Designing a minibinder against a DUF3539 family protein

The target was a DUF3539 family protein from Cyanobacteriota, or possibly one domain of it. Its site lay mainly along the N-terminal strand and a nearby strand-loop-strand segment.

Target sequence: MSETYLNHPTFGLLFRVCVVDENKELFTTLYAQRLFFLVTTRGDGITCEPIGRADARFLVENRLRVLRRMGQSQEYDQLVVIHQRTF

Starting 68-residue minibinder: QKKKIIEVRILFYSPPTKKELKEVRRLARRVARRLRRELGDDDLKITIKRIPRVSSNGAAVDITIENQ

Here is the predicted structure of the unmutated complex.
């Protein structure tokens, strides 16, 4: 089991929700007012792009469809829980 | 047999300060105490590893807690 966090100087500790793309991951805040960030890790640094709640929800639901097709039942079940408590 | 229980990575925009590393160590110890209580395992090993180059300017700290 692995978890990833980003220590953001402005928004505090961000929790990785799911993989979006090869170097791109969705992060969210740990407090009641959810903010969402698309985080890219590259050789030139870490970038953090704020995105809207609807866009974040779409990304999570797309990842759930991918995980189901791949038969990744443990990762799928974990992300379902996160989806339910986040959205 | 060694068995990984949890692996946590904390990403930083810049190399973590001495103060931040202290807080990471404190967090790792709290997590280990909690796991020891919950799992009934007396023999957990905490490994904290600094990963200096996640990106050109970024760093990470990896916390691994293993069953001995």

All structures were computer models, and every effect on binding was predicted from them rather than measured. At the start, the binder's first strand paired with the target's through backbone hydrogen bonds, from binder E7, R9 and L11 to target M1, E3, Y5 and N7. Each variant mutated the binder, building on the best design so far, and mutations were kept only where stated.

The first variant combined I6->L and E20->S. Binder I6, on the first strand, grazed target M1, while E20, on the first helix, hydrogen-bonded to target N7. Predicted binding was about unchanged. The leucine lay against target M1, S2 and E3, and the serine hardly reached N7. Either the hydrogen bond mattered little or the added packing offset its loss.

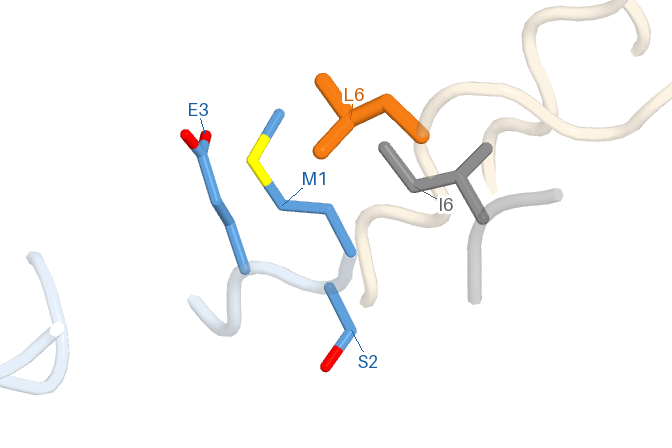
I6->L beside target M1, S2 and E3, with the old side chain gray, the new one orange and target residues blue. The close-ups each come from a single predicted structure, whose polar contacts are dashed; only those that persist from model to model count as bonds in the text.

V8->T changed a first-strand valine that rested on target Y5. The mutation was predicted to impair binding. Threonine still met Y5, but it trades a methyl group for a hydroxyl, which probably suited the aromatic ring less well.

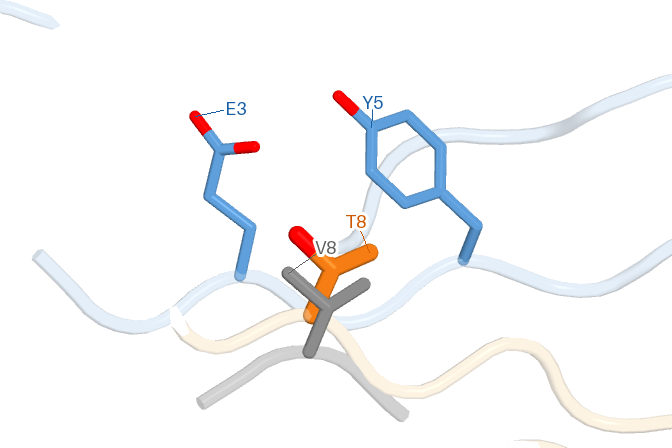
V8->T with target E3 and Y5.

Next came R9->M, where the arginine made backbone hydrogen bonds to target E3 and Y5 and leaned on T4. By the model, this variant was about as likely to bind. Methionine kept those contacts, suggesting that the positive charge was dispensable here.

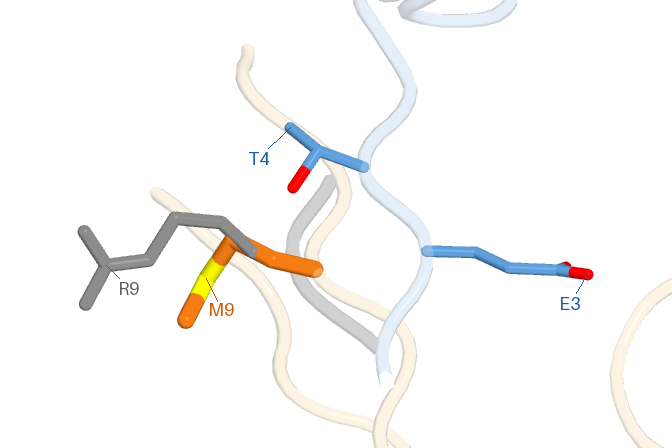
R9->M with target E3 and T4.

S55->W replaced a loop serine that only brushed target R42, G43 and G45. The prediction hardly moved. Tryptophan settled against target G45 and I46, and the contacts did not explain why that brought no gain.

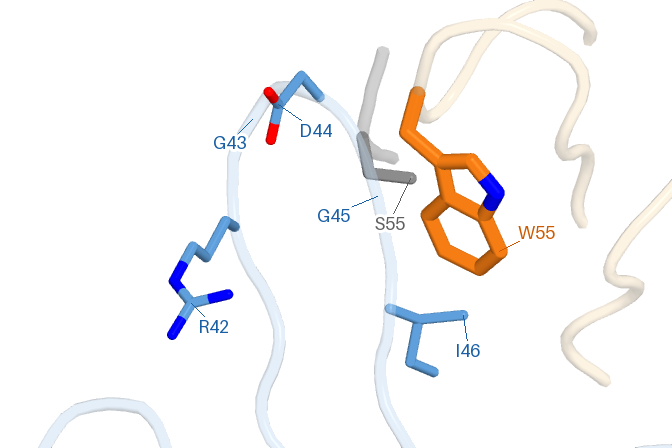
S55->W beside target residues R42 to I46.

I6->A was paired with Y13->Q. Binder I6 had little contact beyond a touch on target M1, whereas Y13, in the loop after the first strand, nestled among target L6, H8, P9 and I46. The pair was predicted to impair binding greatly, and the model could not place the binder reliably. Losing the aromatic ring from that largely nonpolar patch seemed the likelier cause, though the mutations were not separated.

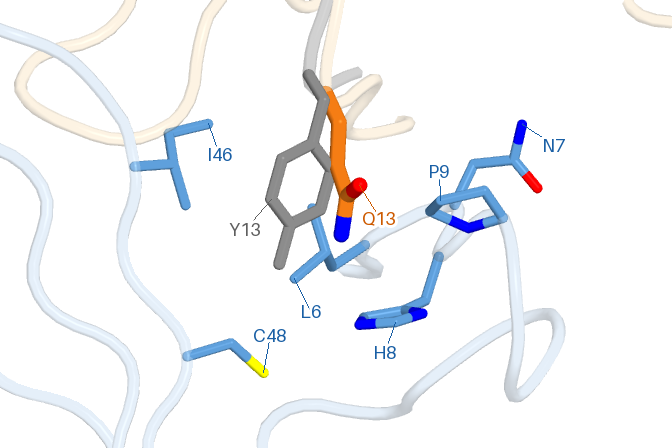
Y13->Q laid onto the earlier design's pose, near target L6, H8, P9 and I46.

Another variant joined F12->I to S56->T. Binder F12, on the first strand, lay against target N7, while loop residue S56 hydrogen-bonded to the backbone of target G43 and D44. By the model, it was far less likely to bind, and no dependable complex emerged. Both new side chains branch close to the backbone and may have fitted poorly, but either could have been responsible.

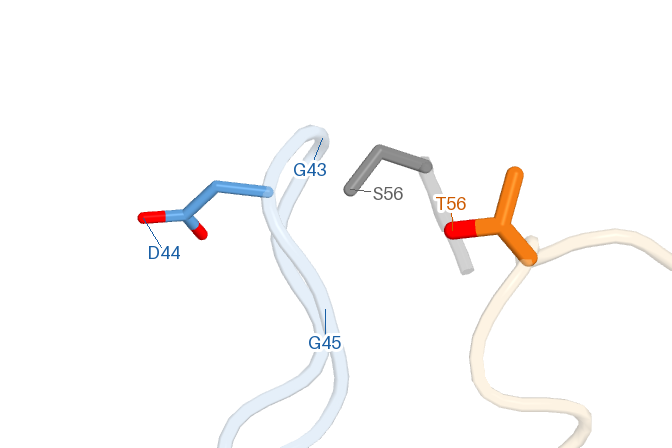
S56->T overlaid on the earlier design's pose, with target G43, D44 and G45.

E7->T and E20->L replaced two glutamates, the first paired through its backbone with target M1 and E3, the second bonded to target N7. Together they were predicted to impair binding. The binder's placement became uncertain, leaving no new contacts to interpret. Leucine beside the polar amide of target N7 was one possible cause, and the strand mutation another.

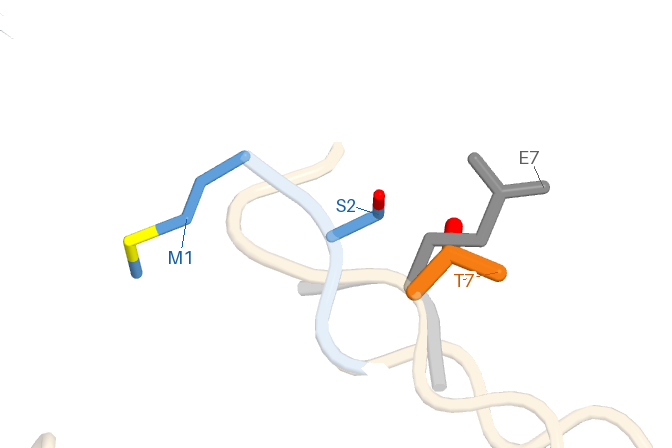
E7->T with target M1 and S2.

L11->Y came with Y13->N. Binder L11 sat against target T4 and L6 and paired with the backbone of Y5 and N7, while binder Y13 covered the patch around target P9. This variant was much less likely to bind, by the model, which found no convincing arrangement. Tyrosine may have crowded the leucine's space, and asparagine was probably too small and polar to stand in for a ring.

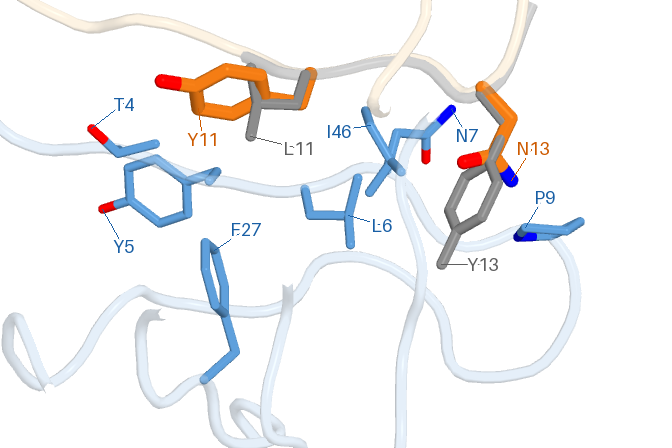
L11->Y and Y13->N laid onto the earlier design's pose, near target T4, L6, P9, F27 and I46.

E7->K reversed the charge of the residue whose backbone paired with target M1 and E3. It was predicted to improve binding and became the best design so far. Lysine kept the same hydrogen bonds and added no contact. A positive charge may have suited the neighborhood of the acidic target E3, although no salt bridge from the lysine appeared.

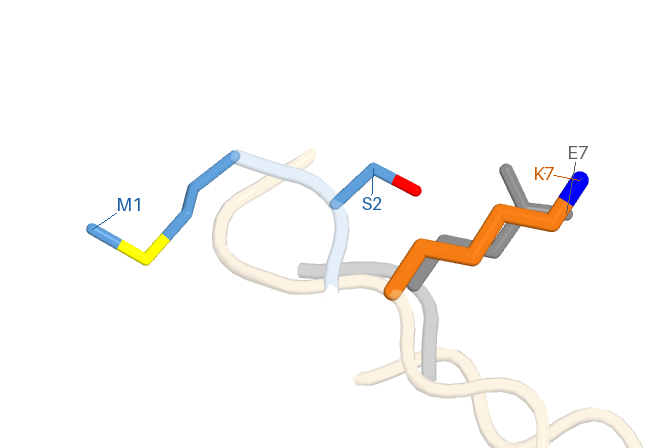
E7->K with target M1 and S2.

On that background, I6->L and L11->K changed the residue grazing target M1 and the leucine lying on target T4 and L6. They were predicted to impair binding severely. Lysine kept the packing and strand pairing and even formed a salt bridge with target E25, but binder R9, S55 and S56 lost contacts. Since I6->L had been tolerated in an earlier pair, the likelier problem was the cost of partly burying a charge at position 11.

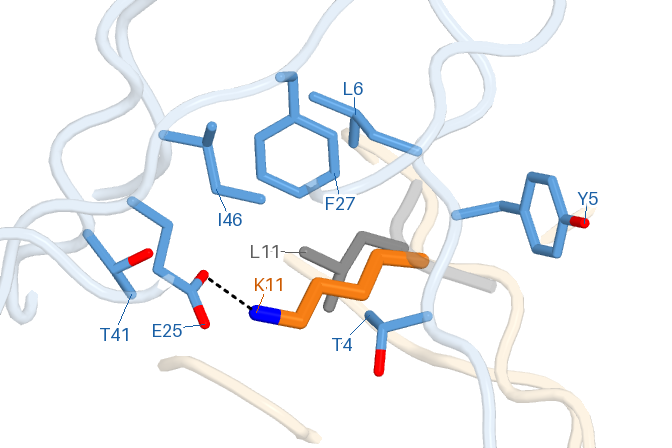
L11->K among target T4, L6, E25, F27 and I46.

R9->V and I10->Y altered neighbors on the first strand. Binder R9 paired with target E3 and Y5, and I10 lightly touched target Y5, N7 and L13. By the model, the variant was less likely to bind. The binder shifted, with V9 now pairing with target Y5 and N7 and the new tyrosine resting on N7. The strand had apparently slipped by two residues, perhaps to accommodate the larger ring.

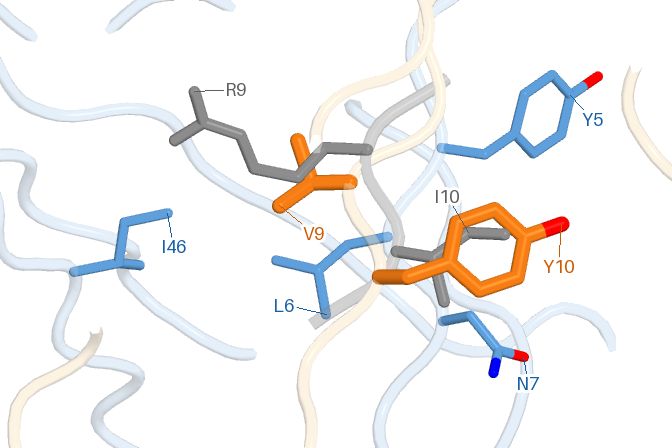
R9->V and I10->Y near target Y5, L6, N7 and I46, with the old binder laid onto the new pose.

E23->Q changed a helix residue with no lasting target contact, and G58->I a third-strand glycine that scarcely met target I46. The combination was predicted to improve binding, and both mutations were kept. Isoleucine packed against I46, while glutamine only skimmed target N7. Binder I10 and L27 also closed onto target Y5, and L27 onto target L13, though R9, S55 and S56 gave up contacts. Added hydrophobic packing plausibly explained the gain, but neither mutation was tried alone.

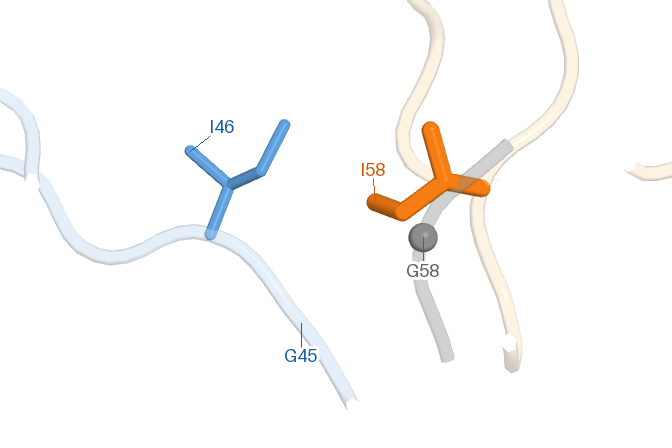
G58->I with target G45 and I46.

L11->I and Y13->Q followed, at a leucine then touching target L6 and a tyrosine touching target L6, P9 and I46. The model made this variant far less likely to bind. The binder moved, and although isoleucine preserved the strand pairing and packed against target T4 and L6, glutamine retained only I46. This again pointed to the lost ring, without clearing the isoleucine.

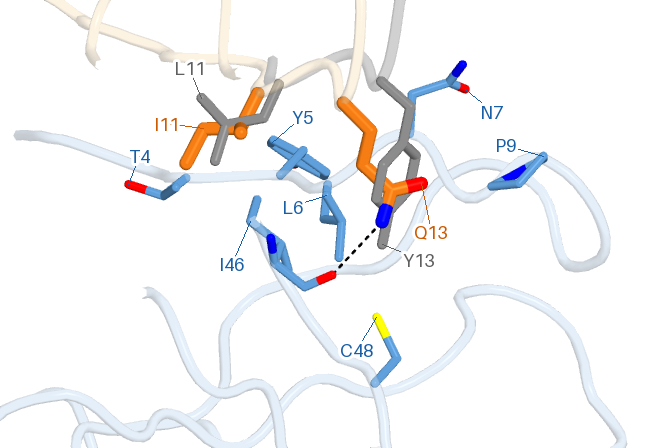
L11->I and Y13->Q near target T4, L6, P9 and I46.

I10->W was combined with E20->S. Binder I10 now rested on target Y5, and E20 still bonded to target N7. The mutations were predicted to impair binding sharply, and no trustworthy placement was found. E20->S had been tolerated in the first variant, so suspicion fell on tryptophan, which, like tyrosine before it, was probably too bulky at position 10.

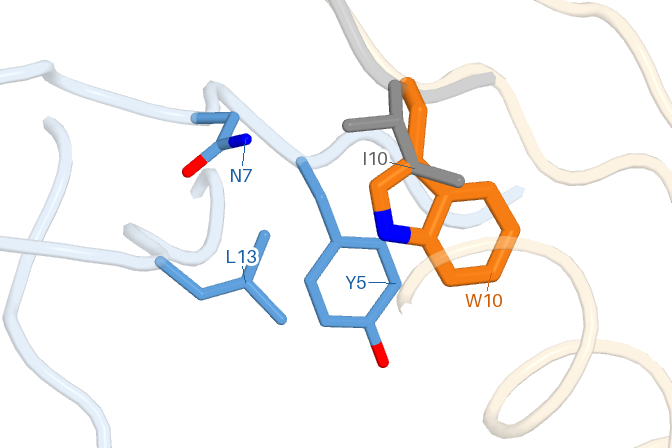
I10->W with target Y5, N7 and L13.

I5->T and V24->A changed a first-strand residue that brushed target M1 and a helix residue with no persistent target contact. By the model, this variant was more likely to bind, and it became the best design so far. Threonine still only brushed M1 and alanine gained no partner, so the contacts did not explain the improvement.

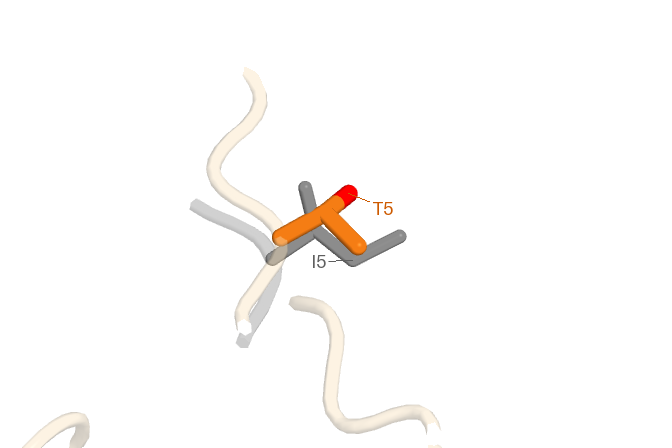
I5->T, with no target residue near enough to be drawn.

T5->I then restored the isoleucine at the light contact with target M1, alongside P15->N at a loop proline that made no regular target contact. Predicted binding stayed about level. Neither position gained a contact, and binder Y13 lost its touch on target H8. The result hinted that V24->A had mattered more in the preceding gain, though P15->N clouded the comparison.

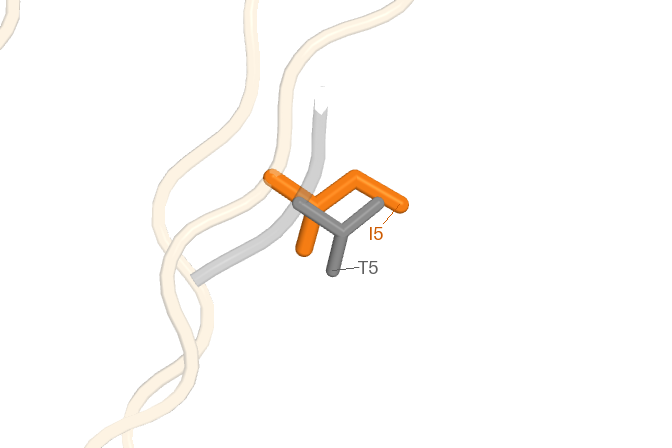
T5->I, with no target residue close enough to show.

S55->P and S56->G changed adjacent loop serines. By this stage binder S55 had no stable target contact, and S56 only grazed target G43 and D44. The pair was predicted to improve binding and was kept. Glycine made backbone hydrogen bonds with target R42 and G45, and proline lightly met target T41 and R42. Binder N57 also gained packing against target D44, and L11 against target T4. Proline's rigidity and glycine's freedom may together have shaped the loop for backbone pairing.

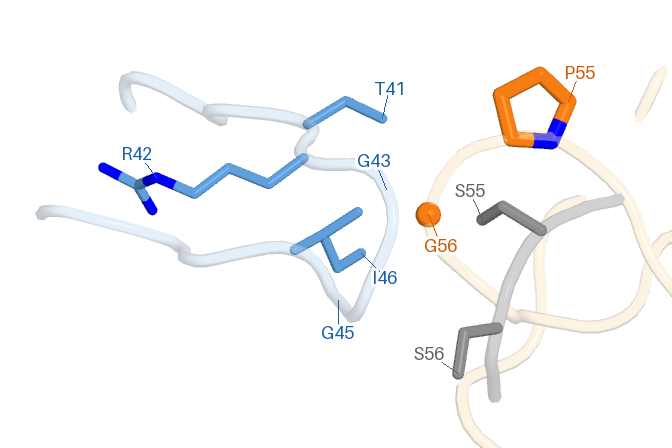
S55->P and S56->G near target T41, R42, G43 and G45, with the old binder laid onto the new pose.

That variant was the best design overall, carrying I5->T, E7->K, E23->Q, V24->A, S55->P, S56->G and G58->I. By the model, it was far more likely to bind than the starting design, and its interface was predicted with confidence.

Final sequence: QKKKTIKVRILFYSPPTKKELKQARRLARRVARRLRRELGDDDLKITIKRIPRVPGNIAAVDITIENQ

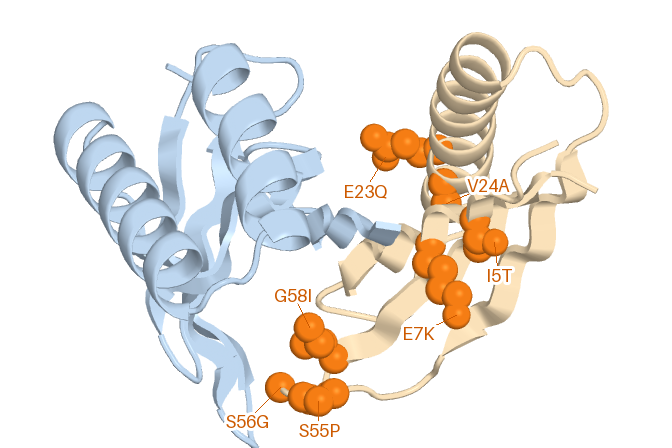
The whole final complex, with the target pale blue, the binder pale orange and side chains that differ from the start as orange spheres.

The predictions favored a binder whose strand paired with target M1 to N7 through the backbones of positions 7, 9 and 11. Lysine was preferred to glutamate at 7, and either arginine or methionine served at 9. Nonpolar side chains supported this pairing: binder V8, I10 and L27 around target Y5, L11 on target T4 and L6, and I58 on target I46. The ring of binder Y13 covered target L6, H8, P9 and I46, binder F12 and E20 met target N7, and binder R34 formed a salt bridge with target E3. A proline-glycine pair at 55 and 56 was favored for backbone bonding to target R42 and G45.

The predictions argued against a polar threonine at binder position 8. With less certainty, because those mutations came in pairs, they also disfavored large aromatics at 10, lysine or tyrosine at 11, polar amides in place of Y13, and the combinations F12->I with S56->T and E7->T with E20->L.